Q: The target is ribonuclease H from the Parcubacteria group: MSLKSITIFTDGSSRGNPGPGGWGAVVIVGNKVTEIGGRETHTTNNRMELIGAIKALEQIQDSRNKIQVVTDSGYLVKGMTEWIHNWQKKNWKTADRKQVLNRDLWEELLALSRGKEIVWKQIGGHKGIAGNERCDAIATEFADGKKPELYAGVLENYRIRNILNVS

The starting design is a 74-residue minibinder: MSEDEFYQVEPSYNDENGKPIKIFDYPLEYNPKTGELRAAPGVSEEELEEAKKKLEKARKEGKKIYSYPPNPEQ

Predicted structure:
Amino acid sequence: MSLKSITIFTDGSSRGNPGPGGWGAVVIVGNKVTEIGGRETHTTNNRMELIGAIKALEQIQDSRNKIQVVTDSGYLVKGMTEWIHNWQKKNWKTADRKQVLNRDLWEELLALSRGKEIVWKQIGGHKGIAGNERCDAIATEFADGKKPELYAGVLENYRIRNILNVS
Amino acid sequence: MSEDEFYQVEPSYNDENGKPIKIFDYPLEYNPKTGELRAAPGVSEEELEEAKKKLEKARKEGKKIYSYPPNPEQ
């Protein structure tokens, strides 16, 4: 068996708090590219960013591959790399015994991450990184109630030429 | 209000193209009775001050600010 590199781009969008929202992801496994996305009618920006990552990781069946998740979400990256251990330790409560927001989605991310080697990469939102821009477009169209055409196929046929450029 | 406690909040506004702009990405806590923001564990004082400046800038620019949760008891 050969190992494949996996690159995931993900983004979320919403209108209001709560309000309509959308999420988008581009999942690249070897030379295969899959675009996914969805809409929720009453949600938040941060929930859509977490859901985008959840849905992308659900695409990954083989846990032996190294995965890079690329996002402009500091919330997602800092949550998974910095805050999650303290939240688990405190049974998902703040100092005033209120529930940590989005606990349901954080627990799903933890479960999906178990047994996988994931690198969480934060990028700037205006850096011209094609994968992030594509995910933003997918998320925005879904938040607006549209159904964008989603690609699934080989990397050679993908219209976004620089999709693997993450810097 | 029966309690004077802090809750996590997620304020944002939409840009001119309808794309959401988050005011801050950190776990900050808000007291709706006093209007006070504070940092959760792991958030620096510099990050807290940056968040306060971003929120004030958005208000001065007349941004329509969305916040979640709107009722901390939900």

What does the site look like?

A: On the target, it spans a strand and loop at S13 to P18, a polar patch around N45, N46 and E49, the helical tryptophans W83 and W87, and a loop carrying D96, K98 and L101. K78 and D136 offer further charges. All structures and outcomes here come from computation, not from measurement.

Q: The first trial makes F6M and E10L in the binder. Loop residue F6 hydrogen-bonds through its backbone to target D96, while E10, on strand 1, bonds to target N17, N46 and N102 and lies against L101. Would these substitutions likely compromise the binder's hold?

A: Yes, the predicted hold is far weaker, and no reliable pose emerges. Leucine cannot make glutamate's side-chain hydrogen bonds, a plausible cause, though the two substitutions are not separated here.

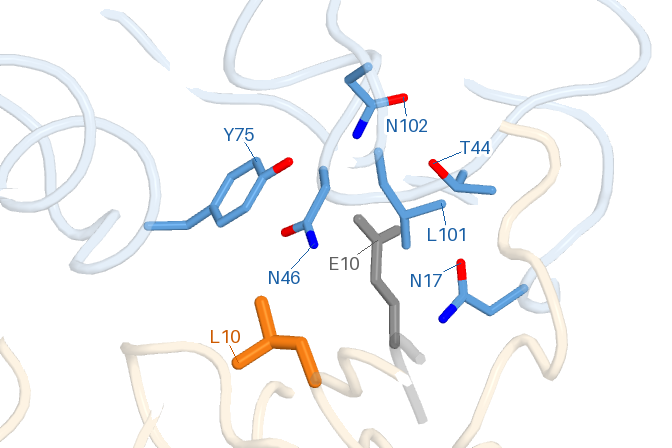
E10L near target N46, L101 and N102, with the old side chain gray, the new one orange and target residues blue. Only one of the repeated predictions is pictured each time, with dashes for its possible hydrogen bonds; the text goes by what most predictions agree on, which may be fewer bonds.

Q: Binder P20, on strand 2, rests against target S14. How does P20S fare compared with the starting design?

A: It is predicted to fare far better and becomes the current lead. S20 pairs backbone to backbone with target S14, touches G16 and hydrogen-bonds to N45. Serine supplies the backbone NH that proline lacks, plus a small hydroxyl, which probably lets the two strands join.

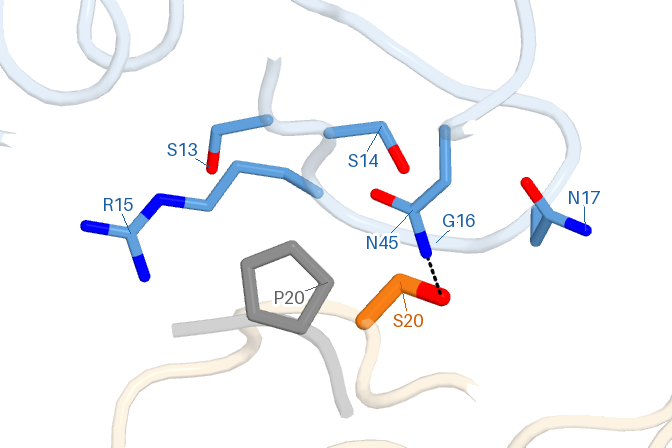
P20S beside target S14, G16 and N45.

Q: Binder loop residue N71 has no lasting target contact. Is N71E a gain-of-affinity substitution?

A: No, predicted affinity is about unchanged, and it is not kept. Glutamate finds no steady partner either, which probably explains the indifference.

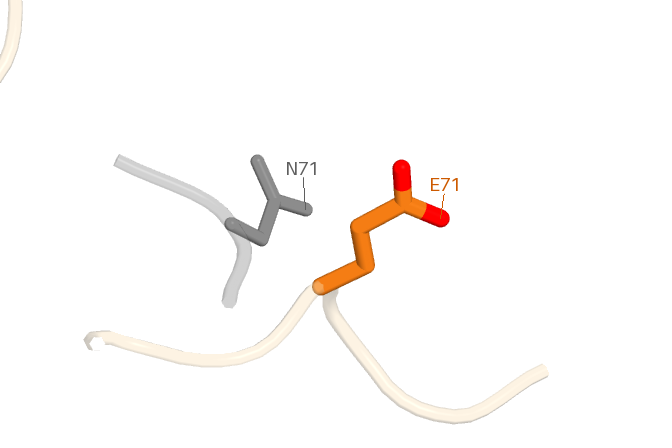
N71E, with no target residue close enough to draw.

Q: Binder loop residue Y7 leans on target K98, and E47, in helix 1, forms a salt bridge with target K78. Would Y7N with E47D loosen the hold?

A: Unlikely; the hold is predicted to tighten, making this the current lead. N7 hydrogen-bonds to target K98, while D47 keeps the K78 bridge despite lying near the negative E82. The new hydrogen bond may help, but neither substitution can be credited alone.

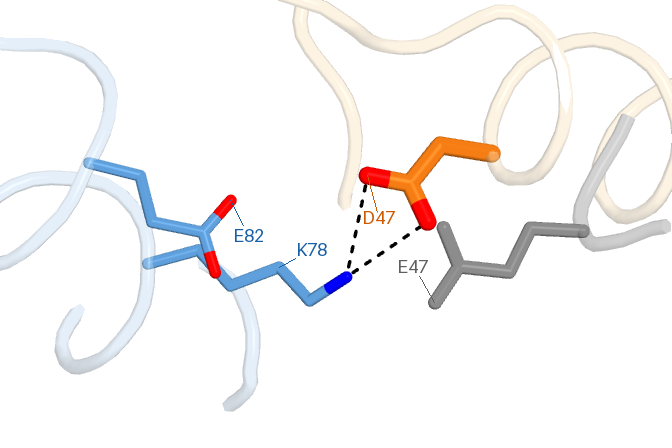
E47D with target K78 and E82.

Q: Binder K19, on strand 2, forms a salt bridge with target D136, and N71 remains unengaged. How does K19R with N71E fare?

A: About equally in the prediction, so the current lead stays. R19 makes the same bridge and E71 has no steady contact, suggesting that either positive side chain serves at position 19.

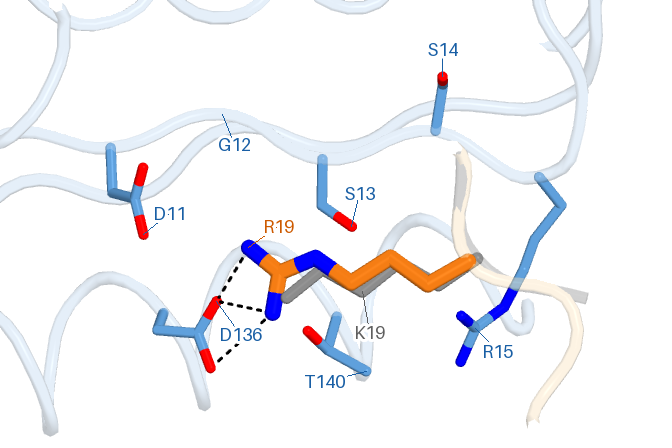
K19R near target R15, D136 and T140.

Q: In the binder's loops, E3 grazes target D96 and P27 sits against W83 and W87. G18, on strand 2, brushes target S14, R15 and G16. Do E3Y, G18E and P27K together gain affinity?

A: No, predicted affinity drops sharply, and the binder cannot be placed with confidence. Putting a charge against the tryptophans or losing glycine's flexibility could be responsible.

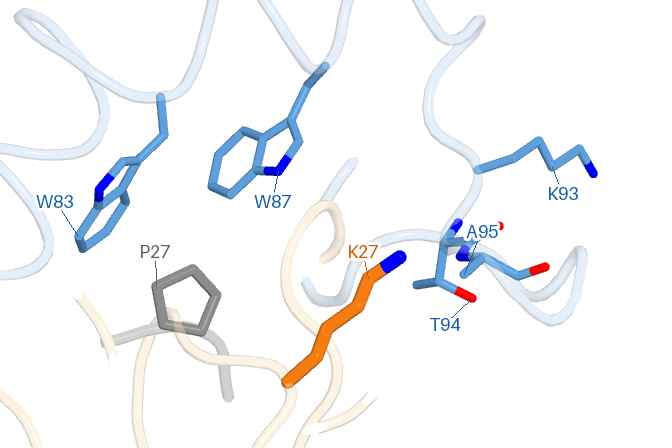
P27K, overlaid on the earlier pose, near target W83 and W87.

Q: Binder E10 contacts target N46 and L101; R38, on strand 4, bridges to target D96; and Y68, on strand 5, covers target N17, P18 and T44. Would E10T, R38K and Y68S compromise the hold?

A: Yes, severely, according to the prediction. T10 keeps the N46 hydrogen bond and K38 the bridge, but S68 only skims target N17, and binder positions 10 and 69 leave target L101. Lost packing probably outweighs new contacts with target T94.

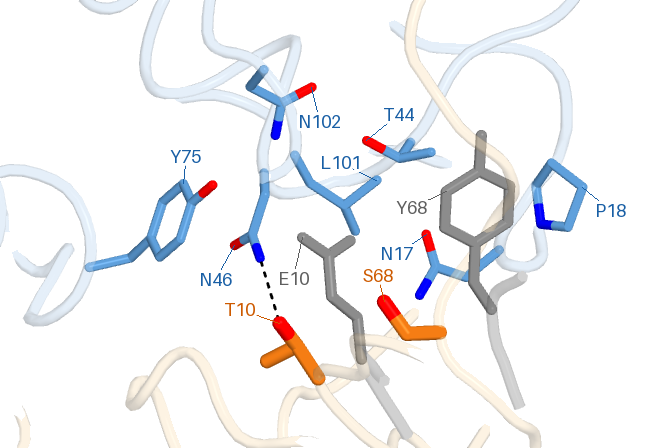
E10T and Y68S near target N17, P18, N46 and L101.

Q: Binder G18 lightly touches target S14 to G16, and loop residue Y26 lies against target K78. How does G18Y with Y26E compare with the current lead?

A: It is predicted to fare far worse, in a different pose. Y18 now grazes target K78, and E26 forms a salt bridge with target K90. The original arrangement may not accommodate bulk at 18 or an acid at 26.

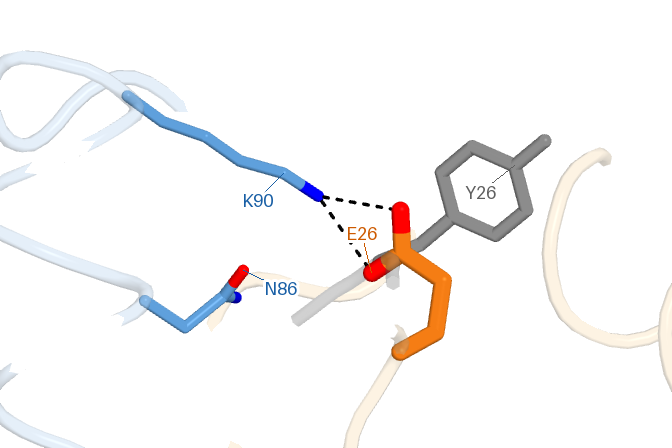
Y26E near target N86 and K90, with the old binder overlaid on the new pose.

Q: Binder loop residue Q8 touches target T94, V100 and L101, bonding to the L101 backbone. S20 pairs with target S14, and its neighbour I21 grazes N45. Do Q8E, S20P and I21T improve affinity?

A: No, computed affinity falls steeply. E8 keeps the L101 bond, T21 has no steady contact, and P20 touches the target without hydrogen-bonding to S14 or N45. Since this reverses P20S, proline is the likeliest cause.

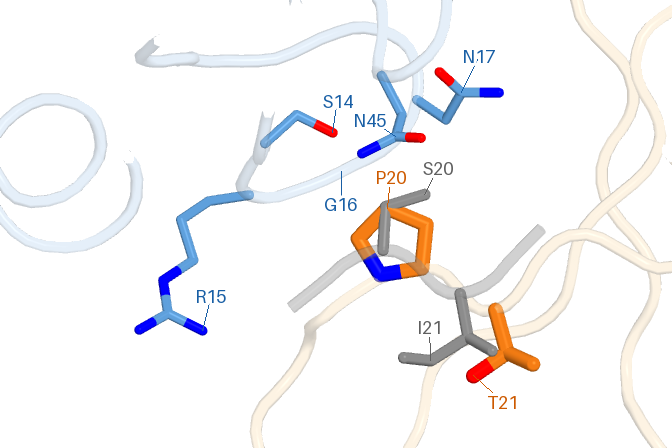
S20P and I21T beside target S14, G16 and N45.

Q: Binder F6 now skims target D96 and K98, E10 engages target N46 and L101, and loop residue P41 just reaches target N86. Would F6Y, E10L and P41F weaken the hold?

A: Yes, the modelled hold is much weaker. Y6 engages target D96 and F41 meets N86 and K90, but L10, against Y75 and L101, loses the N46 bond. Binder Y68 also leaves target N17 and P18. Added packing apparently cannot cover these losses.

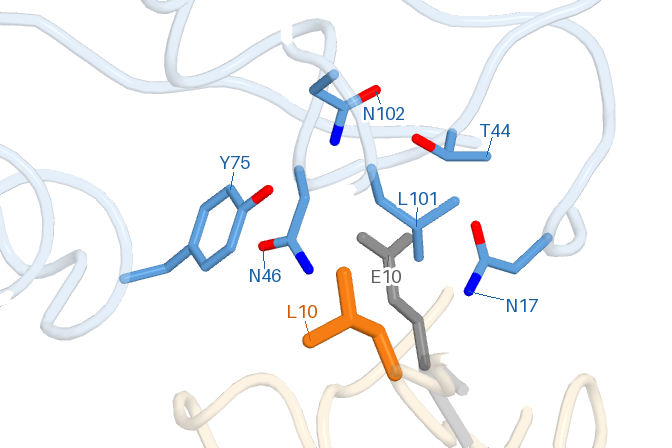
E10L near target N46, Y75 and L101.

Q: Binder loop residues E5 and F6 both brush target D96. How does E5D with F6M fare?

A: The prediction puts it about level, so neither is kept. D5 stays marginal, while M6 rests on target D96 and bonds to it through the backbone. This tolerance of methionine points toward E10L as the first trial's problem.

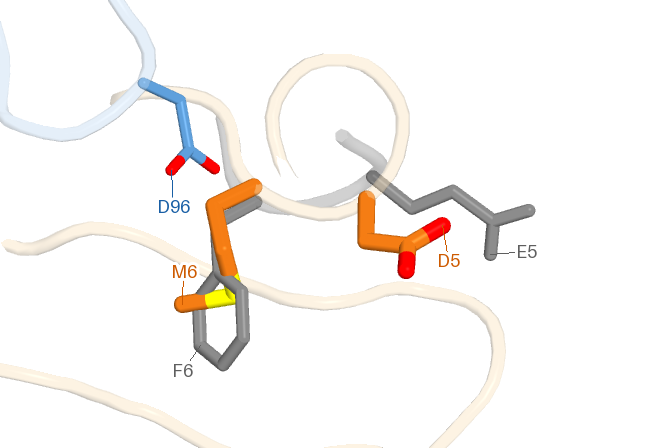
F6M and E5D beside target D96.

Q: Binder G18 skims target S14 to G16, and K19 bridges to D136. Loop residue D25 bonds to the target's G74 backbone and touches Y75. Is there an affinity gain from G18R, K19Y and D25E?

A: No, a large loss is predicted, with no trustworthy pose to explain it. Tyrosine cannot keep the salt bridge, and glycine 18 is again replaced, but any of the three could contribute.

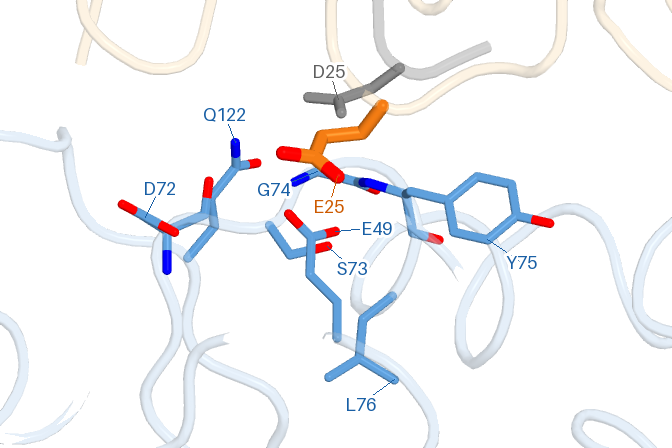
D25E, overlaid on the earlier pose, near target E49, G74 and Y75.

Q: Binder K19 and D47 bridge to target D136 and K78 respectively, while loop residue P70 has no steady partner. Would K19Q, D47E and P70V compromise the hold?

A: Yes, it is predicted to weaken. Q19 bonds to target S13 and touches R15 but gives up D136. E47 keeps its bridge and V70 stays unengaged, so the lost positive charge is the likeliest reason.

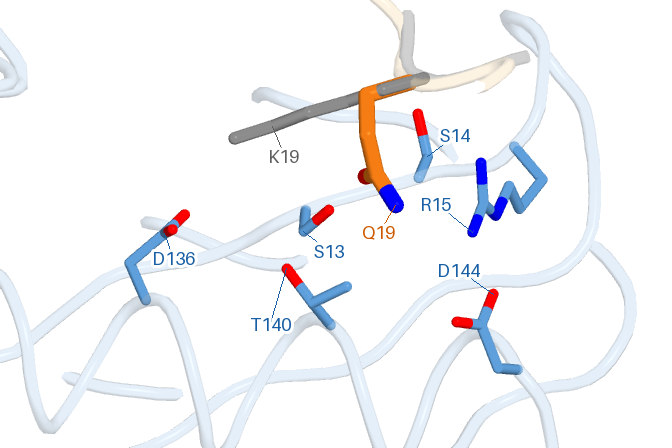
K19Q near target S13, R15 and D136.

Q: How does G18W fare alone, given that this binder glycine hardly touches target S14, R15 and G16?

A: Far worse in the prediction, with no dependable pose. Every trial replacing G18 does badly, and this one isolates the position. A large side chain probably lacks room, or the backbone needs a shape that glycine allows.

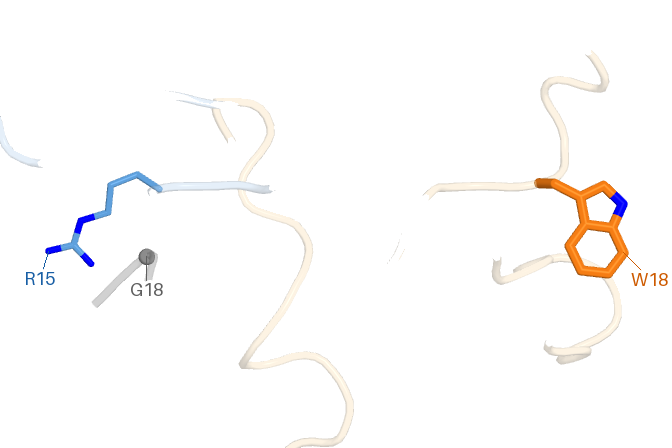
G18W, overlaid on the earlier pose, beside target R15.

Q: Binder E10 and strand 2 residue K22 both hydrogen-bond to target N46, and K22 also touches N45 and bridges to E49. Do E10M and K22N raise affinity?

A: No, they greatly reduce predicted affinity. M10 lies against target Y75 without the N46 bond, and N22 bonds to N45 and N46 without the E49 bridge. This polar patch seems to prefer the long, charged pair.

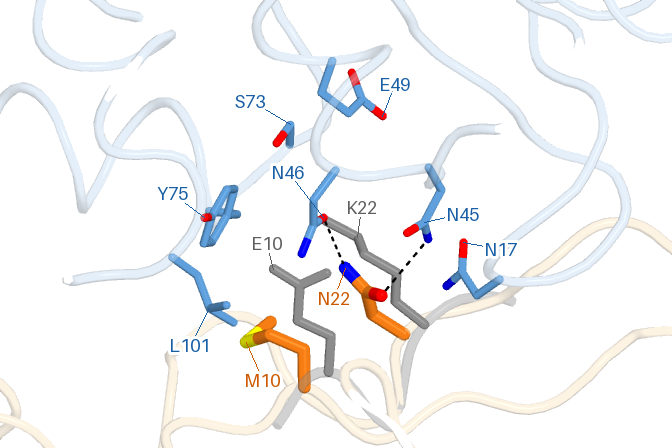
K22N and E10M near target N45, N46, E49 and Y75.

Q: Binder K19 bridges to target D136, Y26 leans on K78, and P41 grazes N86. Would K19R, Y26P and P41A loosen the hold?

A: Unlikely; the modelled hold tightens, and this becomes the current lead. R19 keeps target D136 and adds a hydrogen bond to T140, despite the positive R15 nearby. P26 settles against target W83, and the A41 backbone bonds to N86, though binder D25 loses its bond to G74. K19R with N71E changes little, so the loop substitutions may matter more, but neither is isolated.

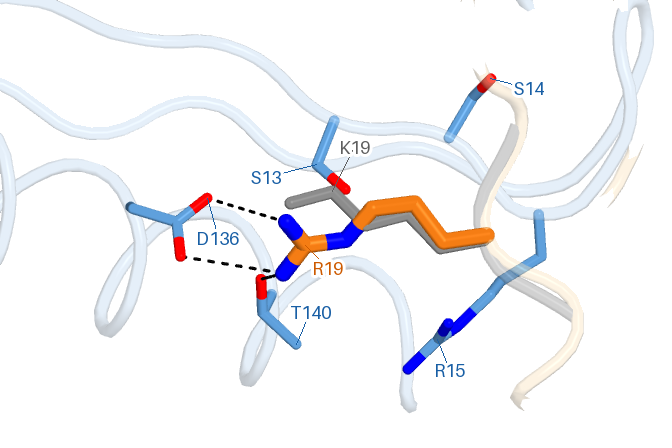
K19R with target R15, D136 and T140.

Q: Which design is best overall?

A: The one carrying Y7N, K19R, P20S, Y26P, P41A and E47D, with a confidently modelled interface and far better predicted binding than the start: MSEDEFNQVEPSYNDENGRSIKIFDPPLEYNPKTGELRAAAGVSEEDLEEAKKKLEKARKEGKKIYSYPPNPEQ

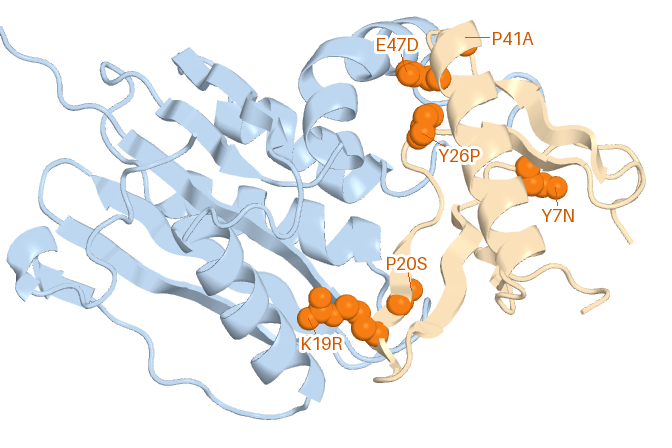
The final complex, with the target pale blue, the binder pale orange and side chains that differ from the start as orange spheres.

Q: What does this target want from a binder?

A: Most clearly, the predictions favor a binder strand that pairs with target S14: serine at 20, glycine at 18, and lysine or arginine at 19 for target D136. They also favor binder E10 and K22 at the target's N46 and E49 patch, and a broad ring at 68 over target N17 and P18.

With less certainty, since these change in groups, they favor prolines at 26 and 27 against the target's tryptophans, asparagine at 7 for target K98, alanine at 41 by target N86, and an acid at 47 for target K78. They disfavor proline at 20, bulk at 18, a neutral residue at 19 and hydrophobic replacements at 10.